The binder, a nanobody, covers a surface of a Clostridium DUF2004 domain-containing protein made up of the C-terminal helix, a β-strand with the loop after it, and part of an acidic helix. Hydrophobic side chains lie among aspartates and glutamates across this site. All structures and effects on binding described here are computed rather than measured.

Target sequence: MDNKKIINFLEECDLEDVKDKSFDKSKSIFNFTYYFDDLELESASEYANDECEEEKQSESWYYDYLLPYLTDFAMDNAEDVINDCSEEMDLNYELICYEPSEDNFEHINFLVIFSKEEIENVDDIVFSVQ

Starting binder, numbered sequentially rather than by an antibody scheme: QVQLVESGGGVVQPGRSLRLSCAASGFTISGPYVGWYRQAPGKQRELVASISADGSSTNYADSVKGRFTISRDNSKNTMYLQMNSLKPEDTAVYYCATVLIEGSRLWLNLHWGQGTQVTVSS

In the starting model, binder residues Tyr33, Tyr37, Leu47, Ser50 and Val99 surround target Phe127 on the C-terminal helix, while CDR3 runs along the strand and reaches the acidic helix. Each variant is compared with the parent sequence, meaning the best design up to that point.

The change Val99→Trp in CDR3 is predicted to be damaging. Valine rests against target Phe127, whereas the tryptophan variant cannot be placed on the target with confidence. The indole is probably too large for a space shared with the other side chains around that ring.

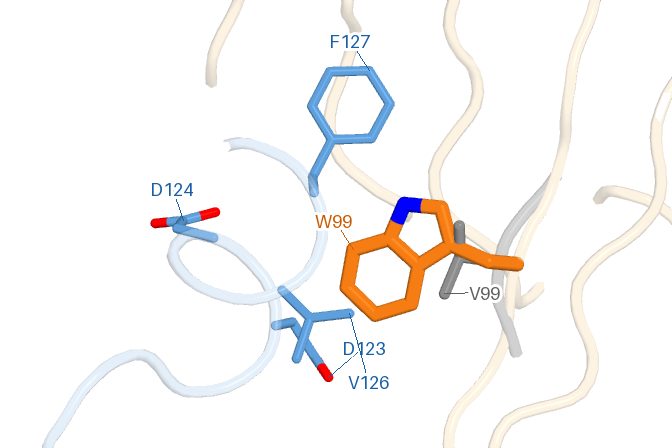
Val99→Trp, with the old side chain in gray, the new one in orange, and target Asp123, Asp124, Val126 and Phe127 in blue. These views use one predicted model apiece and draw its polar contacts as dashes; only those that persist from model to model count as bonds in the text.

With Leu108→Gln in CDR3, computed binding goes down. The leucine only grazes target Gln130, and the glutamine variant has no reliable binding geometry. So marginal a contact does not explain the loss.

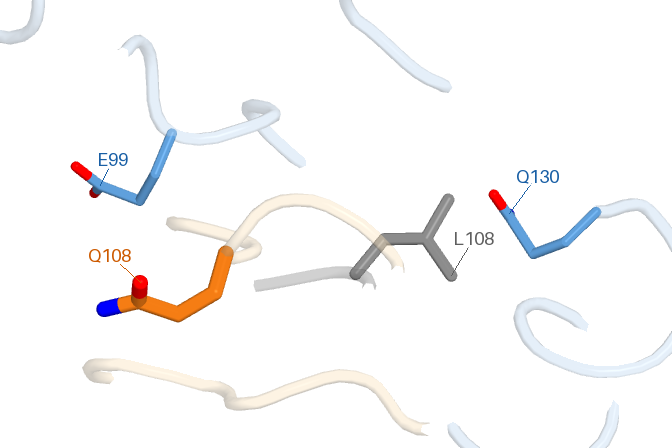
Leu108→Gln near target Glu99 and Gln130, with the variant laid onto the parent's pose.

Leu106→His in CDR3 is predicted to be tolerated, with binding about unchanged, and is not carried forward. Leucine lies against target Ile96, Tyr98 and Val126, and its backbone pairs with those of Cys97 and Glu99. Histidine keeps the Ile96 contact and the Cys97 pairing and adds a hydrogen bond to target Glu94, which may offset the contacts it gives up.

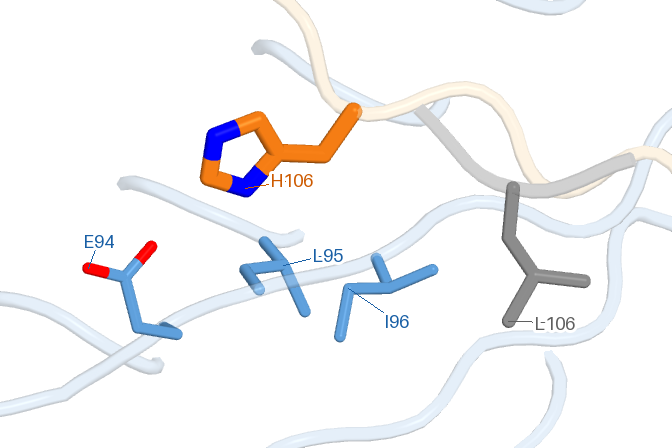
Leu106→His beside target Glu94, Leu95 and Ile96, with the parent laid onto the variant's pose.

The CDR3 change Arg105→Ala is expected to hurt. Arginine forms salt bridges with target Asp72 and Glu99 and also touches Thr71 and Cys97. With alanine, the modelled complex is uncertain, plausibly because a methyl group has neither the reach nor the charge to engage this acidic patch.

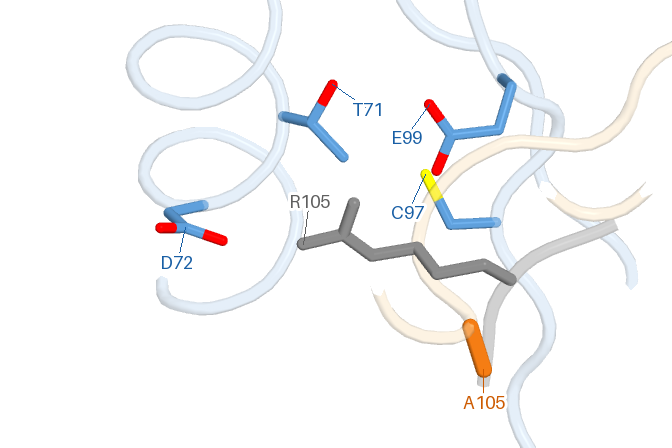
Arg105→Ala with target Thr71, Asp72, Cys97 and Glu99, the variant being overlaid on the parent's pose.

Val34→Phe in CDR1 is predicted to destabilize the complex. Valine makes only glancing contact with target Phe127, and no dependable pose emerges for the variant. This position usually faces the nanobody core, so a bulky ring may displace neighbors such as binder Tyr33.

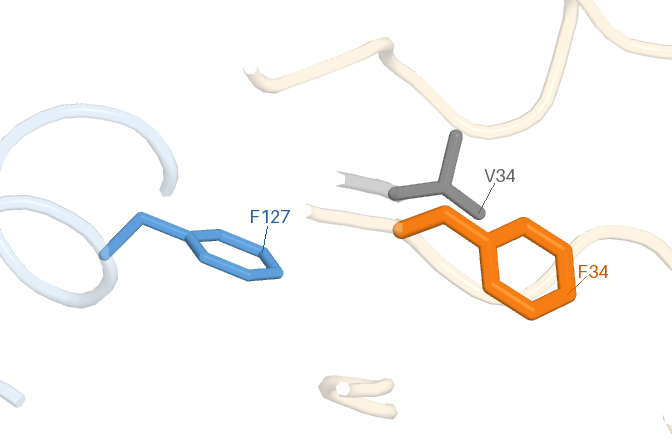
Val34→Phe next to target Phe127.

The variant carrying Ile101→Asn in CDR3 is predicted to bind worse. Isoleucine sits against target Asp123 and Val126, while the asparagine variant has no well-defined placement. A polar amide is likely a poor partner for the hydrocarbon side chain of Val126.

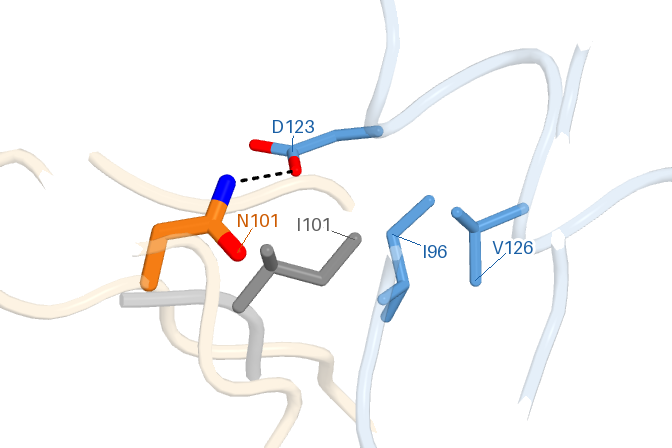
Ile101→Asn among target Ile96, Asp123 and Val126.

Trp107→Phe in CDR3 is predicted to be advantageous, and this variant becomes the parent sequence. Tryptophan contacts target Glu99, and phenylalanine contacts both Glu99 and Cys97. Elsewhere, binder Leu110 meets target Tyr98 and binder Trp112 meets target Gln130, although binder Tyr33 loses its packing against target Asp124. The smaller ring may let the loop settle more closely along the strand.

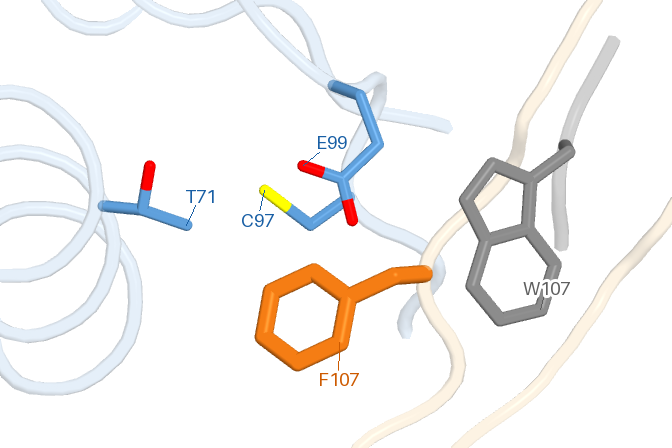
Trp107→Phe with target Thr71, Cys97 and Glu99, the parent being overlaid on the variant's pose.

Arg105→Asn is predicted to be severely damaging. In the model of the current parent sequence, arginine lies along target Met75 and forms salt bridges with Asp76 and Glu79. The short, neutral asparagine leaves the binder without a convincing pose, as alanine does. Together, these variants suggest that a long cationic side chain matters here, even though its acidic partners differ between models.

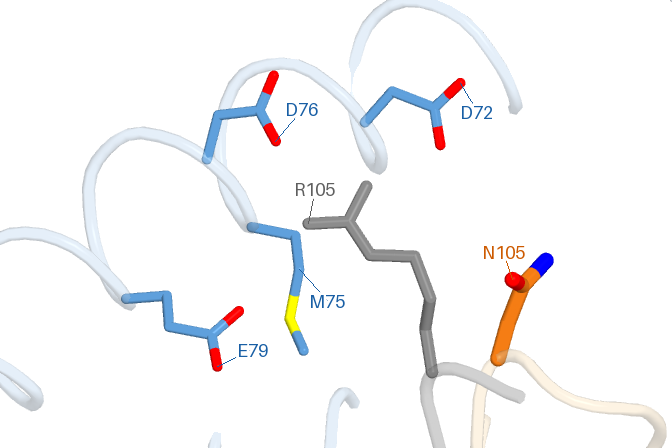
Arg105→Asn facing target Asp72, Met75, Asp76 and Glu79.

Leu106→Gly is expected to hurt. Leucine's packing against target Ile96 dwindles to a faint touch, and the backbone pairing with Cys97 disappears. Binder Ile101 also loses target Asp123 and Val126, binder Arg105 trades target Asp76 for Asp72, and new packing by binder Tyr33 and Val99 does not compensate. Since histidine is tolerated, the position seems to need a side chain substantial enough to cover Ile96 and steady the loop.

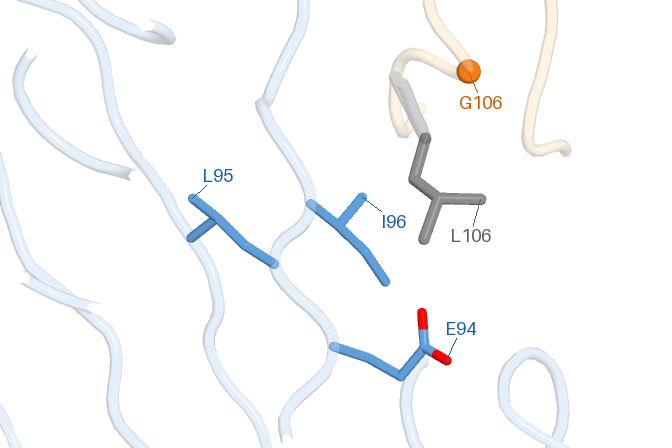
Leu106→Gly beside target Glu94, Leu95 and Ile96.

With Glu102→Tyr in CDR3, computed binding goes up, and the change joins Phe107 in the parent sequence. Glutamate has no persistent contact with the target, whereas tyrosine lies against target Glu99 and hydrogen-bonds to it. Binder Asn109 also engages Glu99 as Phe107 releases it, and binder Tyr33 regains its packing against target Asp124. Both the new contacts and the removal of a negative charge near an acidic surface may contribute.

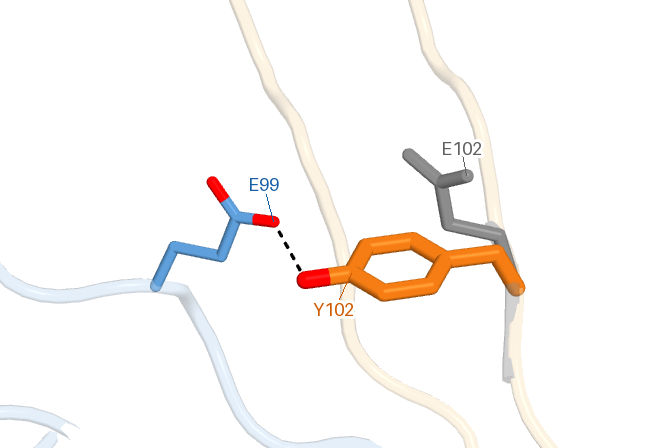
Glu102→Tyr near target Glu99.

The CDR1 change Tyr33→Gly is predicted to destabilize the complex. Tyrosine spans target Asp123, Asp124 and Phe127 and hydrogen-bonds to Asp124, while glycine scarcely reaches Phe127. Binder Tyr37 and Arg45 gain hydrogen bonds to the target's C-terminal backbone, but binder Leu106 and Leu110 lose packing against the strand. The added bonds apparently cannot replace an aromatic ring covering the helix.

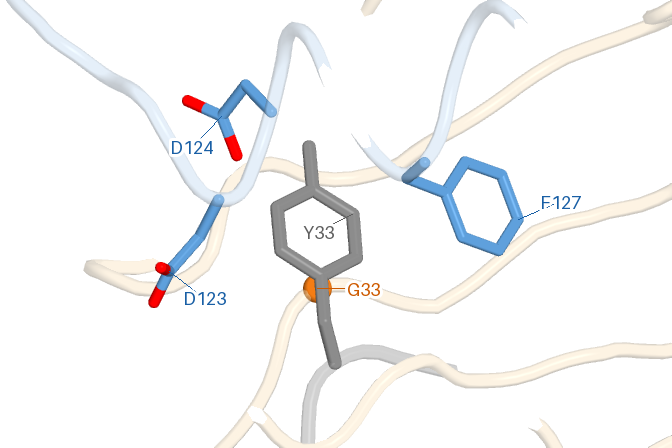
Tyr33→Gly with target Asp123, Asp124 and Phe127.

Asn109→Lys in CDR3 is expected to help and is carried forward. Lysine stays against target Glu99 but lacks the hydrogen bond that asparagine makes to it. Binder Tyr37 and Arg45 gain hydrogen bonds to the backbone of target Gln130, binder Ala97 meets target Phe127, and binder Leu106 loses contact with target Glu94. A positive charge plausibly suits the acidic surroundings, although the model shows no salt bridge from the lysine.

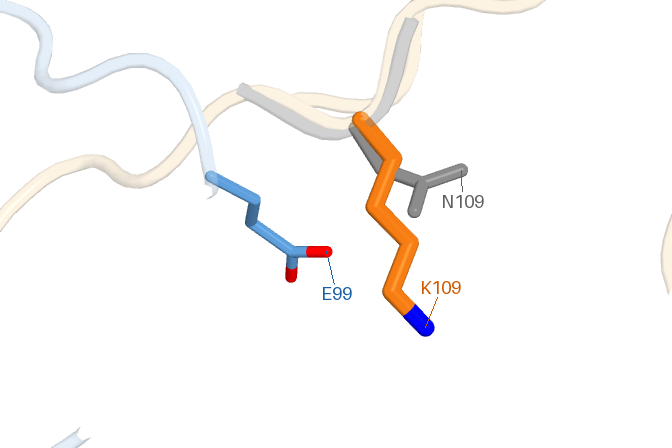
Asn109→Lys next to target Glu99.

With Tyr102→Leu, computed binding goes down sharply. Tyrosine's hydrogen bond and packing with target Glu99 vanish, and leucine finds no lasting partner. The binder's hydrogen bonds to target Gln130 and its Ala97 contact with target Phe127 are also lost, though binder Leu108 gains target Val126. Leucine is as uncharged as tyrosine, so the benefit at this position probably depends on the ring or its hydroxyl, beyond the removal of glutamate.

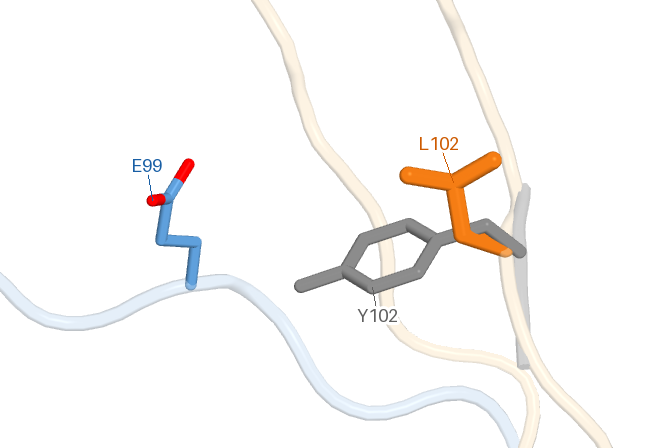
Tyr102→Leu near target Glu99.

The Ile101→Tyr variant is predicted to bind much worse. Tyrosine keeps the contact with target Asp123, adds a hydrogen bond to it and reaches Ile96, but gives up Val126. Binder Arg105 and Phe107 pick up target Asp123 and Thr71, respectively. Meanwhile, binder Tyr102 and Tyr37 lose their hydrogen bonds to target Glu99 and Gln130, and binder Ala97 leaves target Phe127. The large ring appears to rearrange the interface, which together with the asparagine result points to a compact aliphatic side chain here.

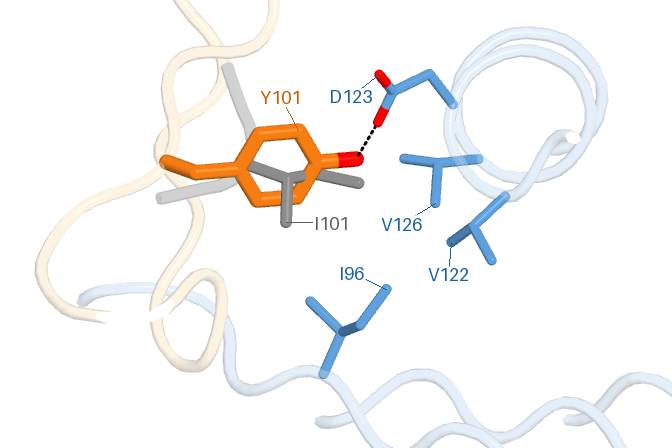
Ile101→Tyr among target Ile96, Val122, Asp123 and Val126.

Val34→Ala is predicted to stabilize the complex and is kept. Alanine, like valine, only brushes target Phe127, so direct contact does not account for the gain. Elsewhere, binder Tyr37 hydrogen-bonds to the backbone of target Ser128, binder Asn59 hydrogen-bonds to target Asp124, and binder Ile101 reaches target Val122. Given the opposite result with phenylalanine, less bulk here may let the surrounding residues fit the helix more closely.

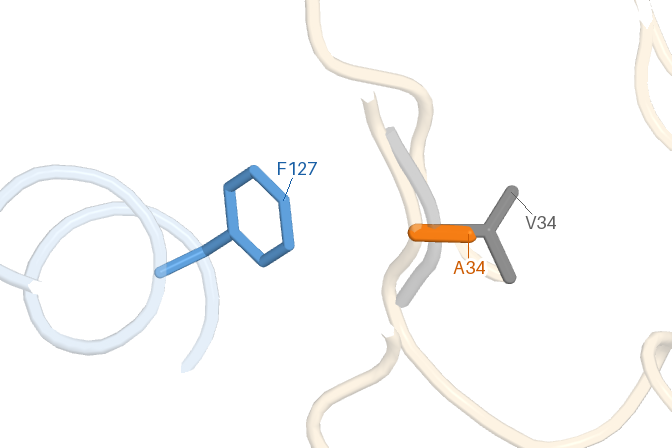
Val34→Ala next to target Phe127.

The best design overall combines Val34→Ala, Glu102→Tyr, Trp107→Phe and Asn109→Lys. It is predicted to bind far better than the starting binder, and its interface is modelled with confidence.

Its sequence is: QVQLVESGGGVVQPGRSLRLSCAASGFTISGPYAGWYRQAPGKQRELVASISADGSSTNYADSVKGRFTISRDNSKNTMYLQMNSLKPEDTAVYYCATVLIYGSRLFLKLHWGQGTQVTVSS

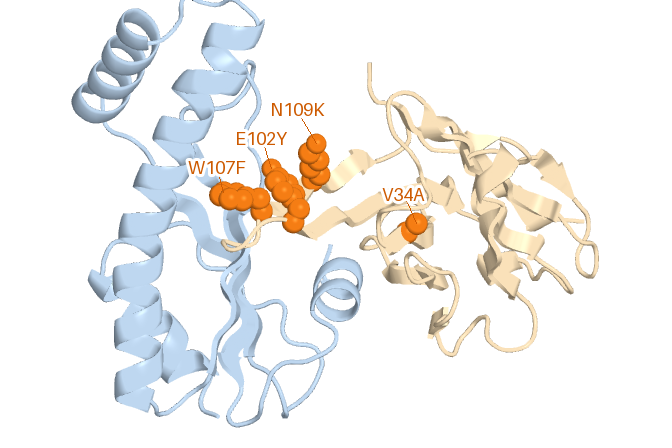
The whole final complex, with the target in pale blue, the binder in pale orange, and the side chains that differ from the start as orange spheres.

The predictions favor a binder that encloses target Phe127 and pairs its CDR3 backbone with the strand at target Cys97. On the C-terminal helix, they favor a hydrogen-bonding aromatic at binder position 33, compact aliphatic side chains at 99 and 101, and a small residue at 34, with framework Tyr37 and Arg45 bonding to the target backbone. Along the strand, binder position 106 accepts leucine or histidine against target Ile96. Leucine is preferred to glutamine at binder position 108, which in the final model lies against target Ile96, Tyr98 and Val126, and phenylalanine is preferred to tryptophan at 107.

Toward the acidic parts of the site, the predictions favor binder Arg105 for salt bridges with target Asp72, Asp76 and Glu79, and binder Tyr102 and Lys109 beside target Glu99. In the binder, they disfavor large rings at 34, 99 and 101, glycine at 33 and 106, polar amides at 101 and 108, glutamate or leucine at 102, and short neutral side chains at 105.